Scientist: The target is an insect cyclin-dependent kinases regulatory subunit: MPDTIQYSEKYSDDQYEYRHVILPIELGRKVPKSHLMTESEWRNLGVQQSPGWVHYMMHGPGTCQFFIQ

The starting design is an 83-residue minibinder: SSEEFQELLKRFHRAYLKLRPYIAARNYDGVIRMARKILRILDEMERFLKENDIKYKEVELDMVEDTREKMKEIMEEAREAMQ

This is the structural model for those sequences.
């Protein structure tokens, strides 16, 4: 388990770019389970990426979060 | 290689993006078909992770297992709705 937020490389197809981040356990516990995060919410967790990335998949454990743009 | 795992991830994402409109449209047959496809992709991802030395593979394996459980739940709910 990482001590800091880990960012995957970006990968893409004809329609979208994708990326996922791996969160330390303590941050993963703070991920909302009831809704997809807004930009403000994931920035408040400490995720640092350009505007336009959209959290698009709910994930229970919270330690692996997927973004699309 | 990481490129190989990225291709599996893209296949997963594309299938997941197709699943969501089937759910919204209450197309239960489509939901079951796409969830089965996602389960097969998750099996490929699991095999890849177990056979390769991927950084933080335990996190990736946990994500695969969580997603598998959700797909099985979605399929069961769709089957019940069709009755």
């Amino acid at each position: 388990m990482p001590d800091t937020i880990q960012y995957s490389e970006k990968y893409s197809d004809d329609q979208y770019e994708y990326r996922h981040v791996i969160l330390p356990i303590e941050l993963g516990r703070k991920v909302p389970k009831s809704h997809l995060m807004t930009e403000s919410e994931w920035r408040n967790l400490g995720v640092q990426q350009s505007p336009g990335w959209v959290h698009y998949m709910m994930h229970g454990p919270g330690t692996c979060q997927f973004f699309i743009q | 290689s990481s490129e190989e795992f990225q291709e599996l991830l893209k296949r997963f994402h594309r299938a997941y993006l197709k699943l969501r409109p089937y759910i919204a449209a209450r197309n239960y047959d489509g939901v079951i078909r796409m969830a089965r496809k996602i389960l097969r992709i998750l099996d490929e991802m699991e095999r890849f992770l177990k056979e390769n030395d991927i950084k933080y593979k335990e996190v990736e394996l946990d994500m695969v297992e969580d997603t598998r459980e959700k797909m099985k739940e979605i399929m069961e709910e769709a089957r019940e709705a069709m009755q």

How does it sit?

Colleague: Binder helix 1 lies across the target's Y11, Y18, Y56 and M57. Helix 3 covers the target's H20, F66 and loop around H59, while the binder's own Y56, in a loop, reaches the target's N-terminus. All structures and effects here are expectations from a structure prediction model, and real binding may differ.

Scientist: Take that design as the reference. How does F12->W + E60->Q bind in comparison?

Colleague: Far more weakly, the model predicts. In helix 1, W12 keeps phenylalanine's contact with the target's M57 and adds H59 and F66. In helix 3, Q60 only grazes the target's H20 and I22, losing glutamate's hydrogen bond to H20. Either the extra bulk or the lost bond could be responsible.

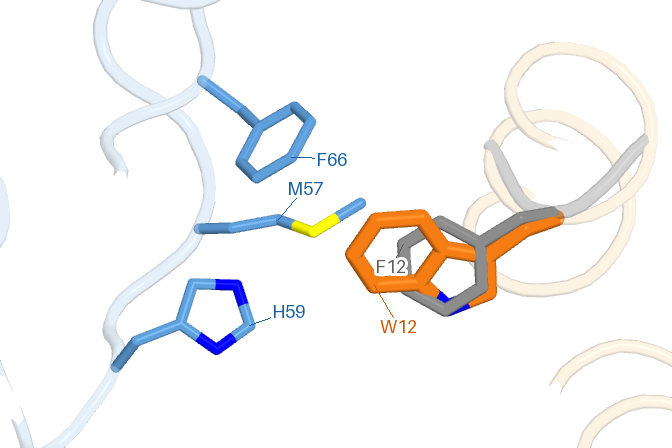
F12->W beside target M57, H59 and F66, with the old side chain gray, the new one orange and target residues blue. These views use one predicted model apiece and draw its polar contacts as dashes; the text goes by what most predictions agree on, which may be fewer bonds.

Scientist: Does T67->L reduce binding?

Colleague: No, predicted binding holds, and the reference stays. This helix 3 threonine has no lasting contact, whereas leucine reaches the target's H59. The binder's D66 gains a hydrogen bond to H59, but its M63 leaves that residue and its L9 leaves target F66. The gains and losses may cancel.

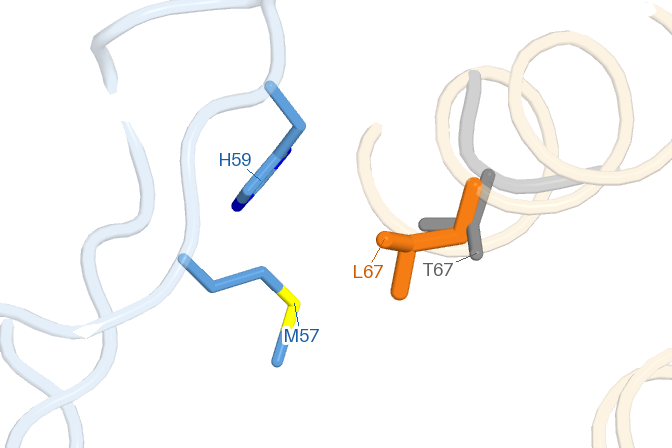
T67->L with target M57 and H59.

Scientist: Would H13->A loosen the grip?

Colleague: No, the modelled grip tightens, making this the new reference. The helix 1 histidine hydrogen-bonds to the target's Y11 and Y56 and also touches Y18 and F66. Alanine meets only Y18 and Y56, while the binder's M63 gains target M57. Perhaps histidine crowds this aromatic patch, or its bonds don't repay the cost of burying a polar ring.

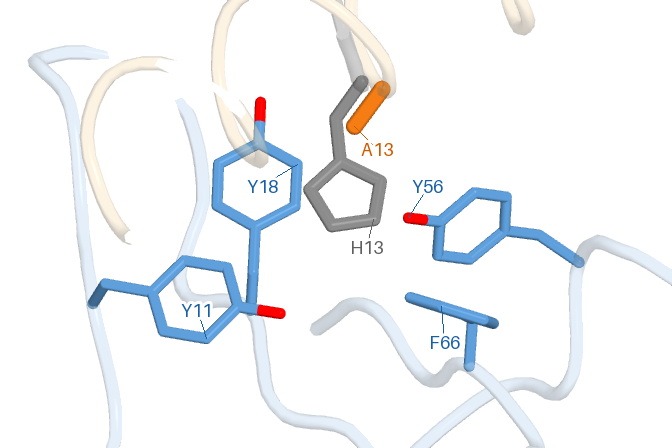
H13->A among target Y11, Y18, Y56 and F66.

Scientist: Is Y56->Q in the binder's loop harmful or helpful?

Colleague: Harmful, by the prediction. Tyrosine spreads over the target's M1, P2, Q6 and I22, and glutamine retains only I22. A flexible amide probably cannot replace a broad ring on this largely nonpolar surface.

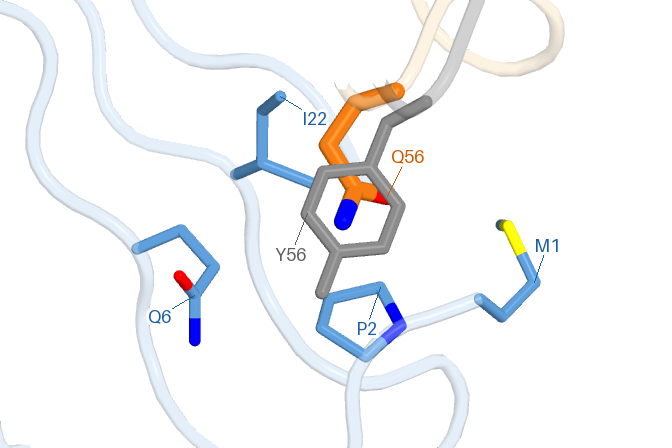
Y56->Q near target M1, P2, Q6 and I22.

Scientist: If we swap in K10->H + E60->I, does the binder hold on differently?

Colleague: Yes, it is expected to lose much of its hold. Lysine 10, in helix 1, lies along the target's Y11, S12 and Y18 and hydrogen-bonds to the S12 backbone. Histidine touches just D13 and Y18. I60 cannot bond to target H20 and finds no stable partner. Both sites give something up, so the blame can't be assigned.

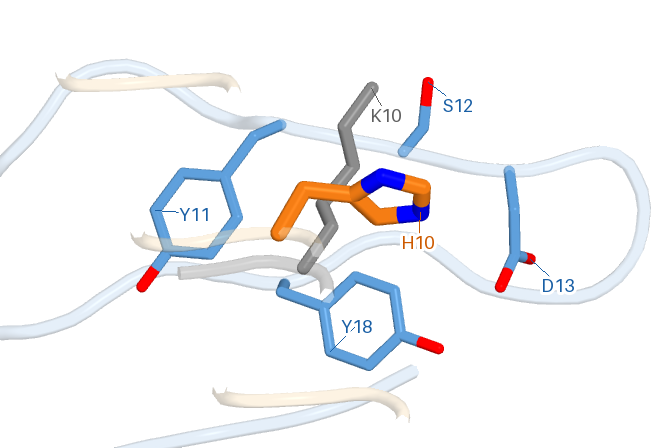
K10->H with target Y11, S12, D13 and Y18.

Scientist: Does Y56->M reduce the binder's affinity?

Colleague: Yes, computed affinity falls. Methionine keeps none of tyrosine's contacts, and the binder's E60 loses its bond to target H20 as well. Taken with glutamine, this suggests the loop position needs a ring's shape as well as nonpolar character.

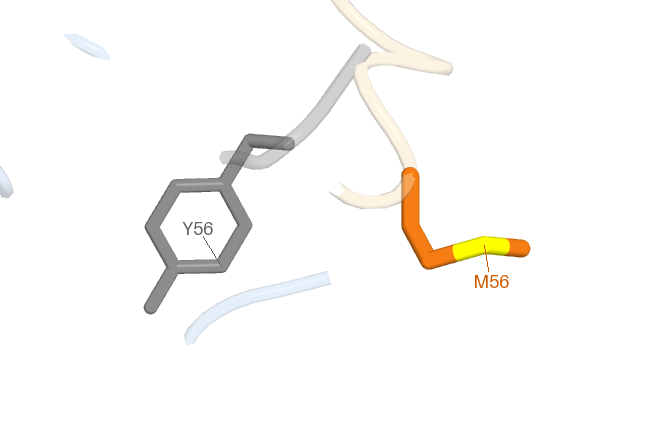
Y56->M, with the old binder laid onto the new pose and no target residue close enough to draw.

Scientist: How does K70->Y compare with the reference?

Colleague: It is predicted to bind more tightly and becomes the reference. This helix 3 lysine hydrogen-bonds to the backbone of target M58, whereas tyrosine rests against H59. The binder's M63 and D66 shift from H59 toward target P61 and G60, and its D62 loses a bond to H59. Ring-against-ring packing may be worth more than those polar links.

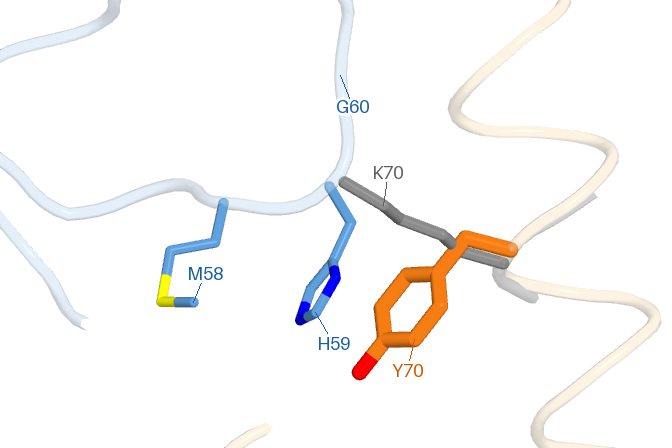
K70->Y beside target M58, H59 and G60.

Scientist: Does R14->Y reduce binding?

Colleague: Yes, sharply in the model. The helix 1 arginine forms a salt bridge with the target's D13, while uncharged tyrosine makes no lasting contact. The binder shifts, and despite new contacts elsewhere, its K10 leaves target Y11 and Y18 and loses its bond to S12. The charge pair probably helps position the helix.

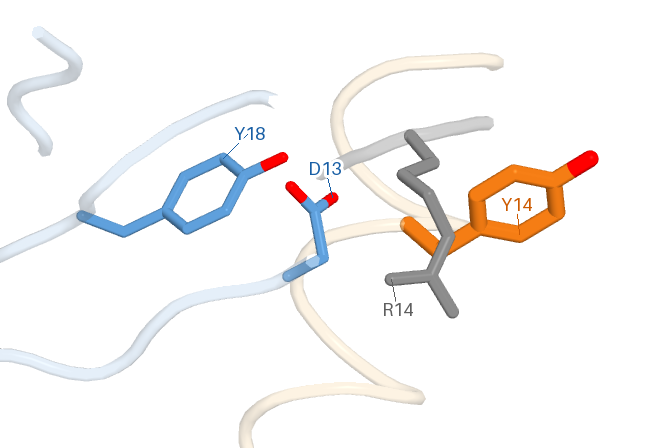
R14->Y with target D13 and Y18.

Scientist: Would Y70->L cost any grip?

Colleague: Yes, the predicted grip loosens, so tyrosine stays. Leucine fails to engage the target's H59, and the binder's M63 and D66 lose their contacts with P61 and G60. That supports a need for an aromatic ring's reach and flat face.

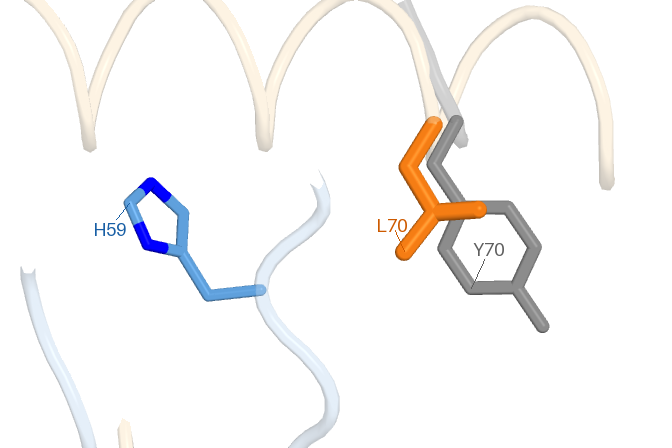
Y70->L near target H59.

Scientist: Is P21->A + E60->Y + M63->F harmful or helpful?

Colleague: Helpful, it appears from the model, and all three carry forward. Y60 preserves the hydrogen bond to target H20 while laying its ring against H20, I22 and C64. In the same helix, F63 keeps methionine's contact with target F66 and trades P61 and C64 for M57, which the binder's T67 now touches too. Position 21 stays off the interface, though replacing proline may steady helix 1. No single change can take the credit.

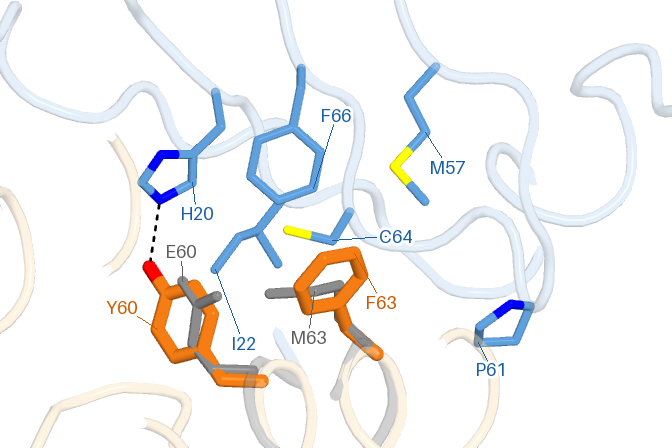
M63->F and E60->Y with target H20, I22, M57, P61, C64 and F66.

Scientist: With Q6->N + A13->P + Y56->F swapped in, does it hold on differently?

Colleague: Yes, its computed hold is far weaker. In helix 1, the shorter N6 leaves target Y11 and just brushes H20. P13 and F56 keep their predecessors' contacts, but the binder's R14 loses its salt bridge and its K10 loses target S12 and Y18. Proline may distort the helix, although this step doesn't isolate it.

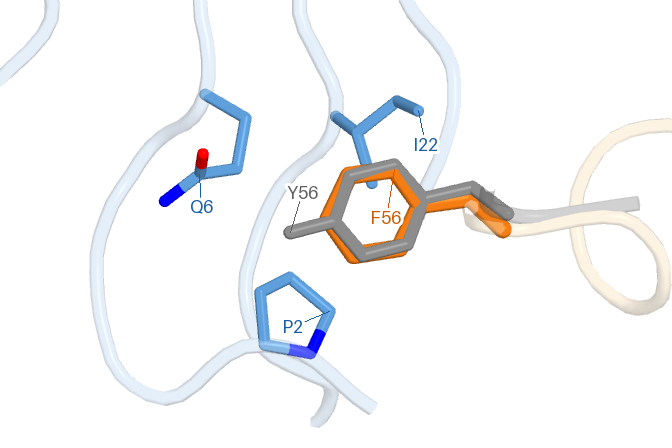
Y56->F beside target P2, Q6 and I22.

Scientist: Does Q6->Y + F63->I + D66->H lower affinity?

Colleague: Yes, predicted affinity drops. Y6 adds target E9 to its Y11 contact. I63 keeps target F66 but exchanges M57 for H59 and C64, and H66, in helix 3, keeps P61 but exchanges G60 for H59. The binder's Y60, T67 and Y70 each lose a contact, so helix 3 may be less well seated.

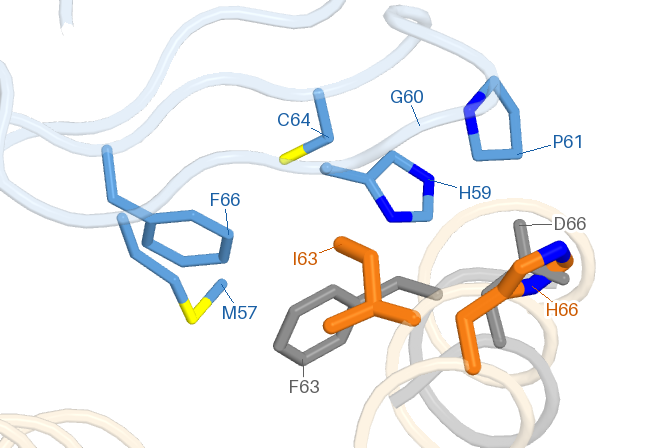
F63->I and D66->H with target M57, H59, G60, P61, C64 and F66.

Scientist: How does K10->I + D66->H bind relative to the reference?

Colleague: More tightly, the model expects, so it takes over as the reference. I10 gives up lysine's backbone bond but covers the target's Y11, S12, Y18 and now D13, plausibly fitting well against the two tyrosines. H66 meets target G60 and P61 as aspartate did, and the binder's Y16 gains a hydrogen bond to the M58 backbone. Neither change appears alone, so their shares are unknown.

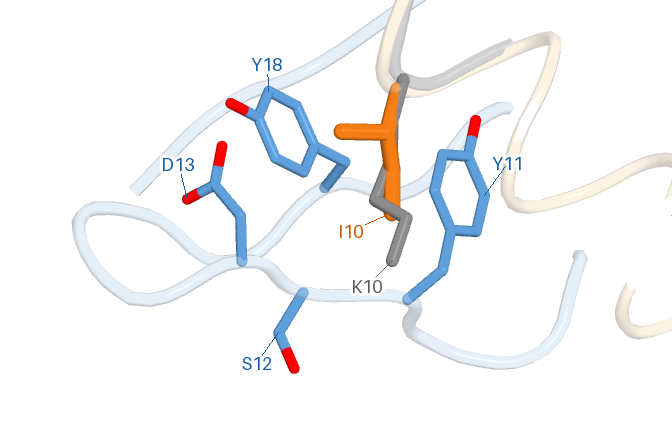
K10->I against target Y11, S12, D13 and Y18.

Scientist: Does A13->I reduce binding?

Colleague: Yes, modelled binding weakens. Isoleucine touches the same target Y18 and Y56, but the binder's Y16 loses its new bond, L17 leaves target Y56, and T67 leaves M57. As with histidine, a larger side chain may keep the surfaces from closing.

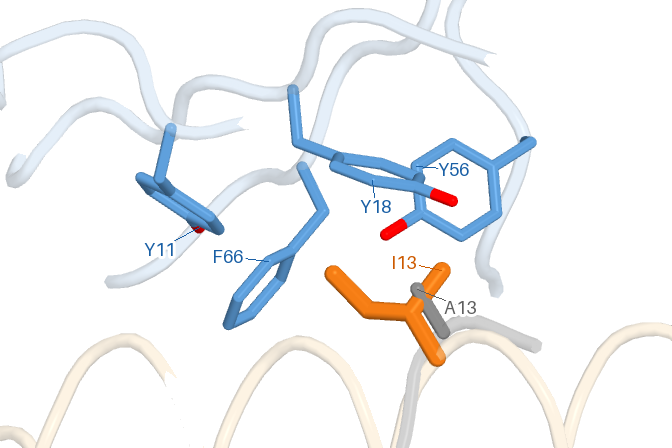
A13->I among target Y11, Y18, Y56 and F66.

Scientist: Would E58->Y loosen its grip?

Colleague: No, the expected grip is about the same, and the reference stands. This helix 3 glutamate only skims the target's M1, and tyrosine makes no consistent contact. The position seems too peripheral for a ring to matter.

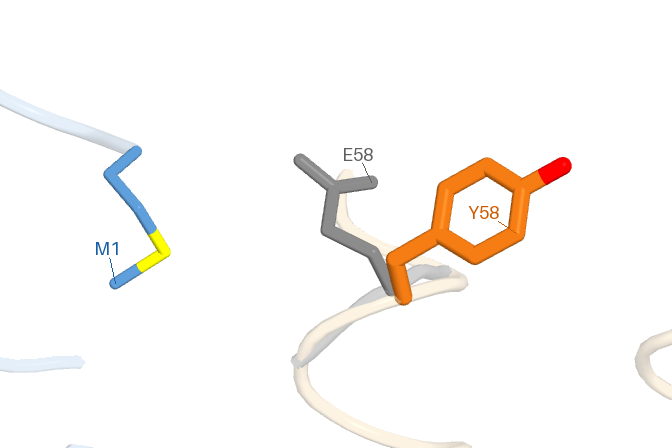
E58->Y near target M1.

Scientist: Is L9->H + Y16->I harmful or helpful?

Colleague: Harmful, as predicted by the model. Both sit in helix 1. H9 keeps target Y11 and F66 and adds H20, but brings a polar ring to a leucine's site. I16 keeps target Y56 and M57 but has no hydroxyl to bond with the M58 backbone. The binder's F63 and T67 also lose M57, although its Y70 gains it. Either change could explain the result.

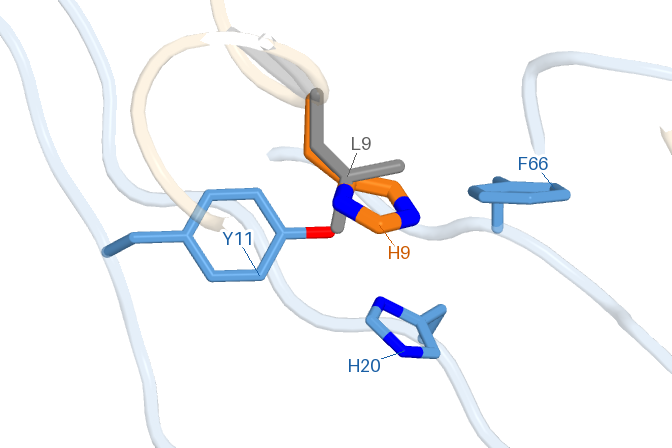
L9->H with target Y11, H20 and F66.

Scientist: Which design comes out best?

Colleague: The one carrying K10->I + H13->A + P21->A + E60->Y + M63->F + D66->H + K70->Y. It is predicted to bind far better than the start, with a confidently modelled interface: SSEEFQELLIRFARAYLKLRAYIAARNYDGVIRMARKILRILDEMERFLKENDIKYKEVYLDFVEHTREYMKEIMEEAREAMQ

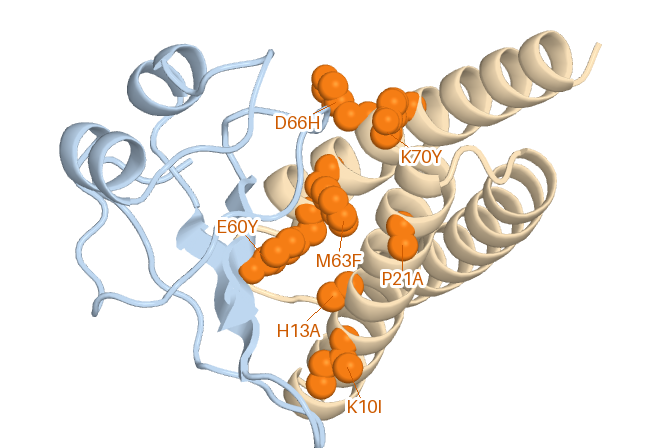
The final complex, with the target pale blue, the binder pale orange and side chains that differ from the start as orange spheres.

Scientist: So what does this target want from a binder?

Colleague: In helix 1, the predictions favor a small residue at 13, against the target's Y18 and Y56, and arginine at 14 to pair with D13. They favor tyrosine at binder position 56, over the target's P2 and I22, and at 70, against H59.

Less certainly, since the evidence comes from combined changes, they favor nonpolar residues at 9 and 10 against target Y11, and a tyrosine at 16 that bonds to the M58 backbone. The same caution covers phenylalanine at 63, between target M57 and F66, and tyrosine at 60, which both bonds to H20 and covers its nonpolar neighbors.

They argue against bulk at 13, removing the charge at 14, replacing the rings at 56 or 70 with non-aromatic side chains, and probably putting proline in the contacting stretch of helix 1. Extra contacts alone are a poor guide, because a change can gain its own while costing its neighbors theirs.